Student: Which residue stands out at this site?

Tutor: A glutamate on a helix of the target, a DUF4259 domain-containing protein from Clostridiaceae. A tyrosine, a tryptophan and an arginine of the starting nanobody all converge on it. Every structure and binding outcome here is a computational estimate, with nothing measured.

Student: Here is the target: MGIWGIDIFEDDLALDIKDMFEELVESGESIESAVSIVLEDFEESLEDFDEGATVVLALCELAAEKGNITEDLKSELSRLSSNNEYWNYLREESEALYEARRGLLNKLIKRI

And the starting nanobody: EVQLVESGGGLVQAGGSLRLSCVASGISISGKALAWYRQPPGNERDWVATITKTKTHIADSVKGRFTVSRDNAKNTLYLQMNSLEPEDTATYYCWDLRRRIWGQGTLVTVSS

Tutor: Numbering runs sequentially along each chain, with no antibody scheme. That glutamate is the target's Glu23, on an acidic surface that also offers hydrophobic Met20, Leu24 and Ile37. Each trial mutates the working design, the best nanobody so far.

Student: What does His57 to Gln in CDR2 do?

Tutor: Predicted affinity is much lower. His57 lies against the target's Ser27, Gly28 and Glu29, hydrogen bonding to the Ser27 backbone and to Glu29. Glutamine yields no reliable pose, so being polar seems insufficient.

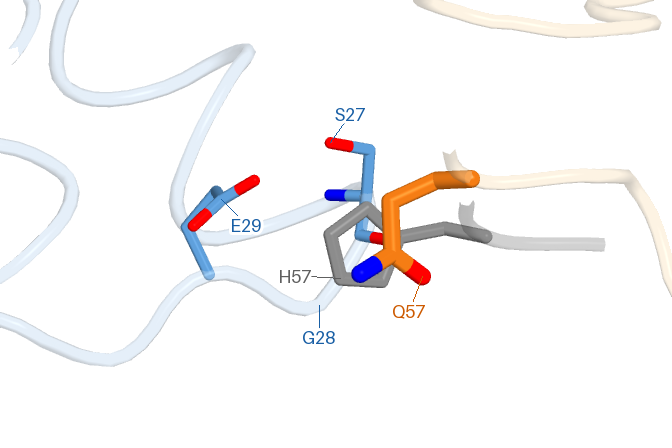
His57 to Gln by target Ser27, Gly28 and Glu29, with the old side chain gray, the new orange and target residues blue. Dashes in these pictures mark polar contacts in a single prediction; the discussion ignores those that don't recur across predictions.

Student: And His57 to Phe?

Tutor: Also a large predicted loss, with no trustworthy placement. Phenylalanine keeps a ring but cannot make those hydrogen bonds. This spot probably needs histidine's shape and polarity together.

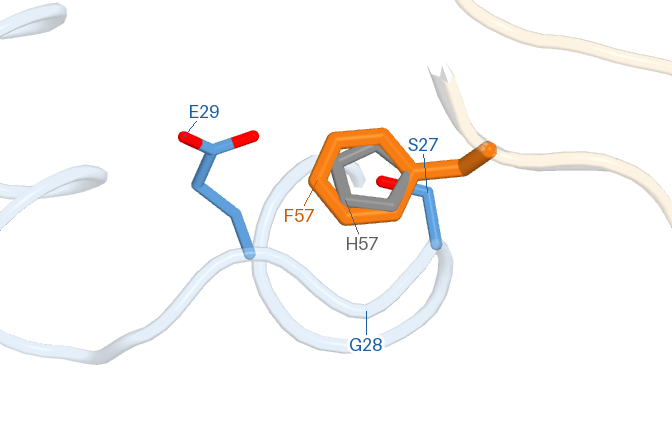
His57 to Phe, overlaid on the earlier pose, by target Ser27, Gly28 and Glu29.

Student: What about Lys55 to Asp, in the same loop?

Tutor: That is a better predicted binder and becomes the working design. Lysine only grazes the target's Glu29 and Ser30, and aspartate only Glu29. These contacts don't explain the gain.

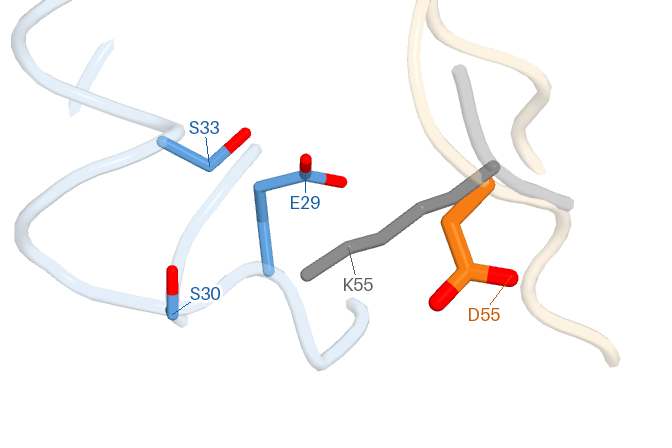
Lys55 to Asp near target Glu29, Ser30 and Ser33.

Student: How does Arg100 to Gly in CDR3 fare?

Tutor: It is a far poorer predicted binder. In the working design, Arg100 now just brushes the target's Asp19, Met20 and Glu23, yet glycine leaves the pose uncertain. Positive charge may matter here even without close contact.

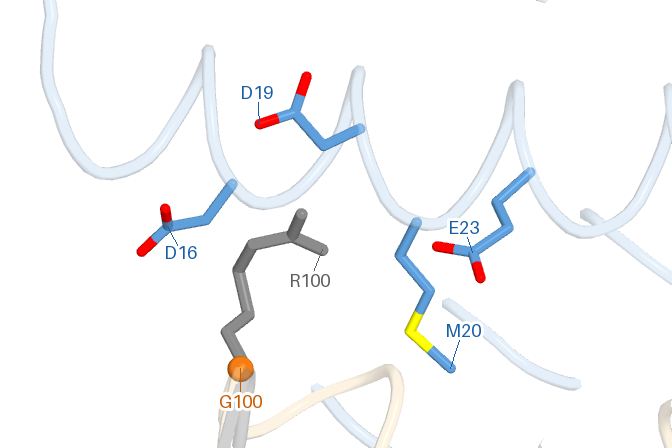
Arg100 to Gly, overlaid on the earlier pose, near target Asp16, Asp19, Met20 and Glu23.

Student: And Arg100 to Lys?

Tutor: Predicted affinity is higher, so lysine is carried forward. It rests against the target's Asp16 and Asp19 and forms salt bridges with both, apparently placing the same charge more usefully than the loosely engaged arginine.

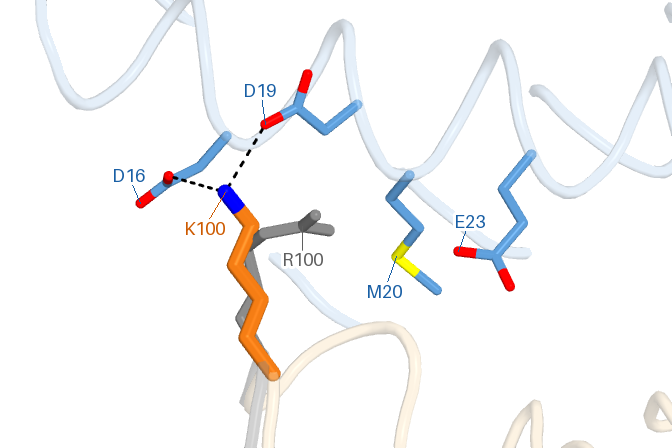
Arg100 to Lys near target Asp16, Asp19, Met20 and Glu23.

Student: What happens with Arg98 to Val, also in CDR3?

Tutor: A large predicted loss. Arg98 lies across the target's Met20, Asp41 and Phe42 and hydrogen bonds to the Asp41 backbone. Valine still meets Met20 and Asp41 but loses Phe42 and the bond, suggesting that reach and a polar tip count.

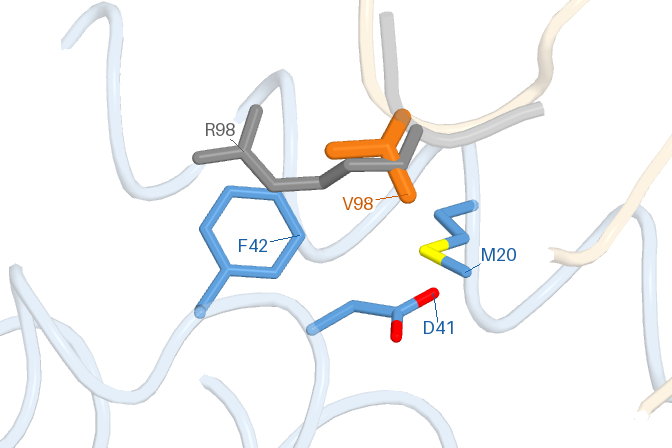
Arg98 to Val by target Met20, Asp41 and Phe42.

Student: What about Lys53 to His in CDR2?

Tutor: Predicted affinity is about unchanged, and Lys53 stays. It hydrogen bonds to the target's Ser36, leans on Ile37 and forms a salt bridge with Glu40. Histidine merely skims Ile37 and Glu40, while the binder's His57 gains packing against Glu29. Either that compensates or lysine's contacts contribute little.

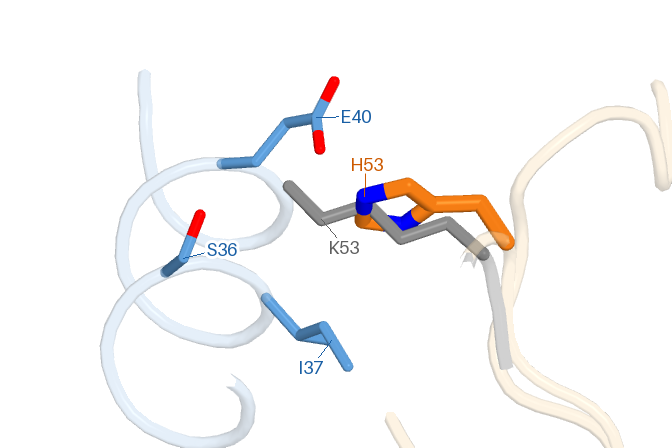
Lys53 to His by target Ser36, Ile37 and Glu40.

Student: And Trp95 to Glu in CDR3?

Tutor: Predicted affinity is lower. Tryptophan donates a hydrogen bond to the target's Glu23, whereas glutamate puts a negative charge beside it, probably causing repulsion. The binder's Lys100 also loses its salt bridge to Asp16.

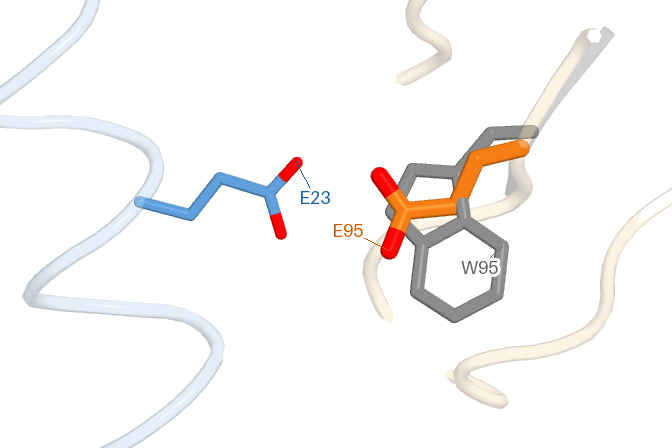
Trp95 to Glu beside target Glu23.

Student: How about Thr50 to Glu in CDR2?

Tutor: That makes a much poorer predicted binder. Threonine sits against the target's Ser27. Glutamate hydrogen bonds to that serine, but brings its charge close to Glu23 and Glu29, which likely outweighs the bond.

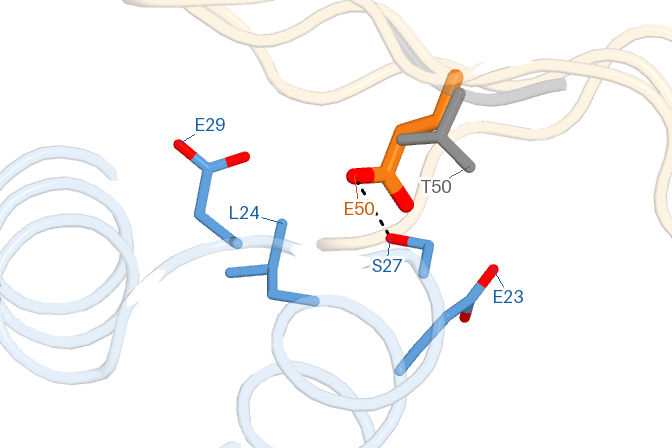
Thr50 to Glu among target Glu23, Leu24, Ser27 and Glu29.

Student: Then the opposite charge, Thr50 to Arg?

Tutor: Again a large predicted loss. Arginine contacts the target's Leu24, hydrogen bonds to Ser27 and forms a salt bridge with Glu29, but the pose shifts. The binder gains contacts through Ala33, His57 and Trp95, while its Thr52 lets go of Glu29 and its Lys53 loses the bond to Ser36. Since both charges fare badly, position 50 may lack room for a long side chain.

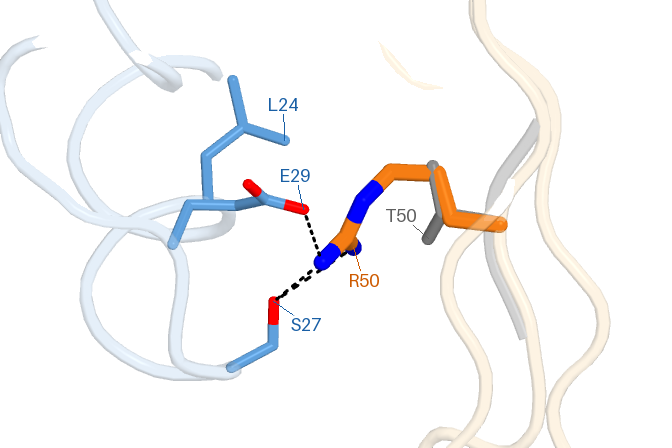
Thr50 to Arg, with the old binder overlaid on the new pose, by target Leu24, Ser27 and Glu29.

Student: What does Arg98 to Pro do?

Tutor: Predicted affinity is far lower, and no dependable pose emerges. Like valine, proline lacks arginine's reach to the target's Phe42 and its donor for the Asp41 backbone. It may also distort CDR3.

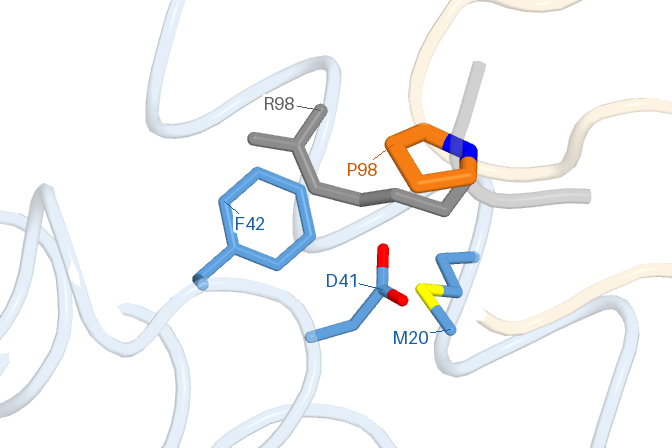
Arg98 to Pro by target Met20, Asp41 and Phe42.

Student: And Thr54 to Phe in CDR2?

Tutor: A predicted gain, which joins the working design. Threonine hydrogen bonds to the target's Glu29 and Ser33; phenylalanine instead lies along the helix at Ser33, Ser36 and Ile37. Covering that surface seems worth more than those bonds, even though the binder's Lys53 gives up Ser36 and Ile37.

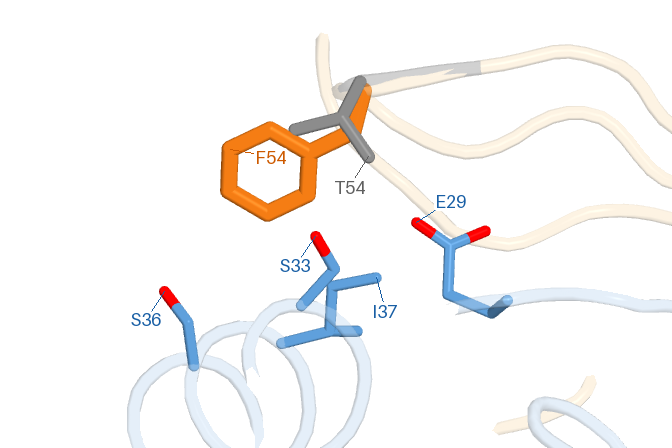
Thr54 to Phe by target Glu29, Ser33, Ser36 and Ile37.

Student: What about Lys100 to Met?

Tutor: The predicted loss is large, and the pose becomes uncertain. Methionine has similar length but no charge to pair with the target's Asp16 and Asp19. Together with glycine, it points to a need for positive charge.

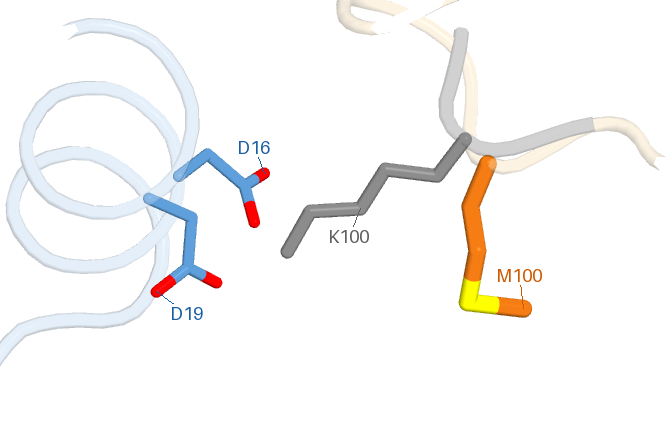
Lys100 to Met, overlaid on the earlier pose, by target Asp16 and Asp19.

Student: And Phe54 to Leu?

Tutor: It is a poorer predicted binder. Leucine keeps the target's Ser33 and Ile37 but misses Ser36. The binder's Thr52 also stops packing against Glu29, and its Asp55 ends up near that like charge. The broader ring probably seats the loop better.

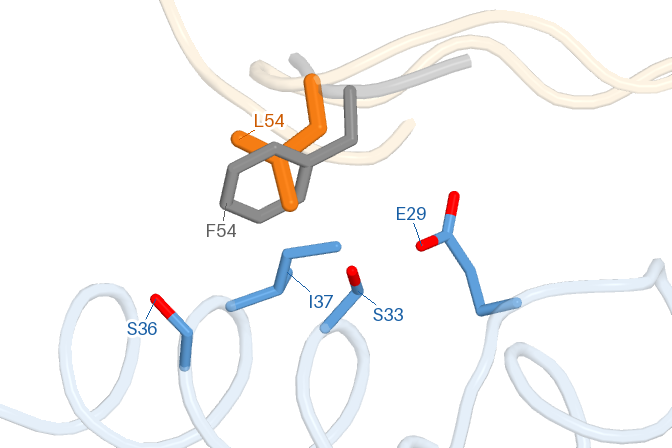
Phe54 to Leu by target Glu29, Ser33, Ser36 and Ile37.

Student: How does the binder's Ala33 to Tyr, in CDR1, fare?

Tutor: Predicted affinity is much lower. Alanine lightly touches the target's Met20 and Leu24, and tyrosine gives no credible pose. The gap is probably too small for a ring.

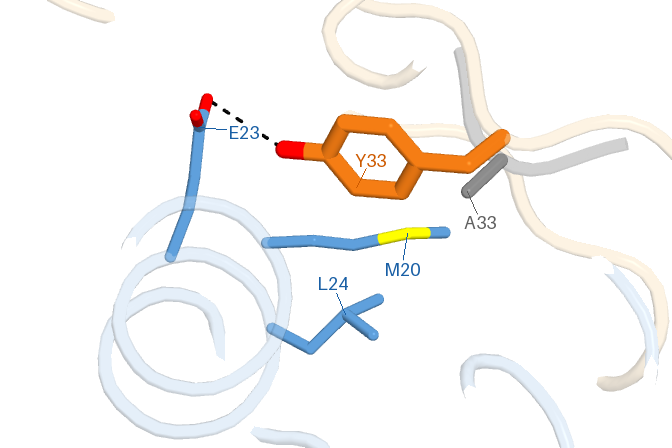
Ala33 to Tyr near target Met20, Glu23 and Leu24.

Student: What about Thr52 to Ile in CDR2?

Tutor: Another large predicted loss. Threonine nestles against the target's Glu29 and Ile37 and hydrogen bonds to Glu29. Isoleucine keeps the packing and adds Leu24, but forfeits the bond, and the binder's Phe54 comes off its helix. Both the hydroxyl and the smaller size may matter.

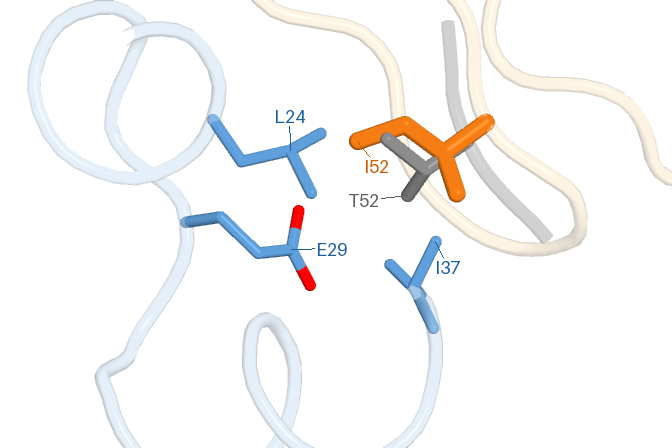
Thr52 to Ile by target Leu24, Glu29 and Ile37.

Student: Which design comes out best overall?

Tutor: The one combining Lys55 to Asp, Arg100 to Lys and Thr54 to Phe. Its predicted affinity is much higher than the starting nanobody's, and its interface is modelled with confidence.

Its sequence is: EVQLVESGGGLVQAGGSLRLSCVASGISISGKALAWYRQPPGNERDWVATITKFDTHIADSVKGRFTVSRDNAKNTLYLQMNSLEPEDTATYYCWDLRRKIWGQGTLVTVSS

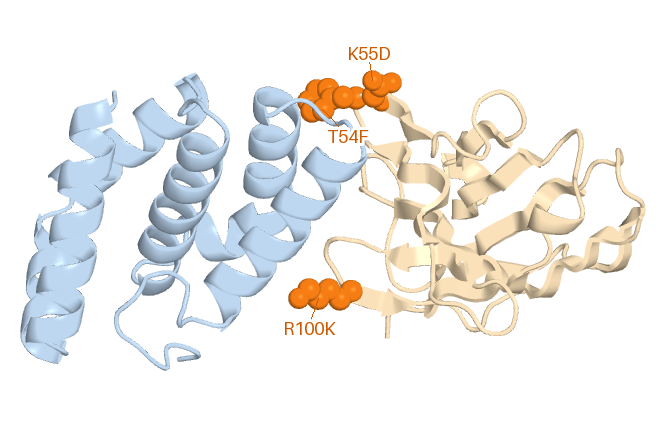
The final complex, with the target pale blue, the binder pale orange and side chains that differ from the start as orange spheres.

Student: So what does this target want from a binder?

Tutor: In CDR3, the predictions favor lysine at 100 for the target's Asp16 and Asp19, arginine at 98 reaching Asp41 and Phe42, and tryptophan at 95 bonding to Glu23. In CDR2, they favor histidine at 57 and threonine at 52 around the target's Glu29, with an aromatic ring at 54 over Ser33, Ser36 and Ile37. Position 53 tolerates histidine, and 55 prefers aspartate to lysine for unclear reasons.

The binder's Tyr37 bonds to Glu23, Trp47 rests on Ser27 and Leu97 covers Met20, Glu23 and Leu24, though none is tested by mutation. The predictions argue against acids beside Glu23, an uncharged residue at 100, a short one at 98 and bulk at binder positions 33 or 50, even when that bulk offers a salt bridge.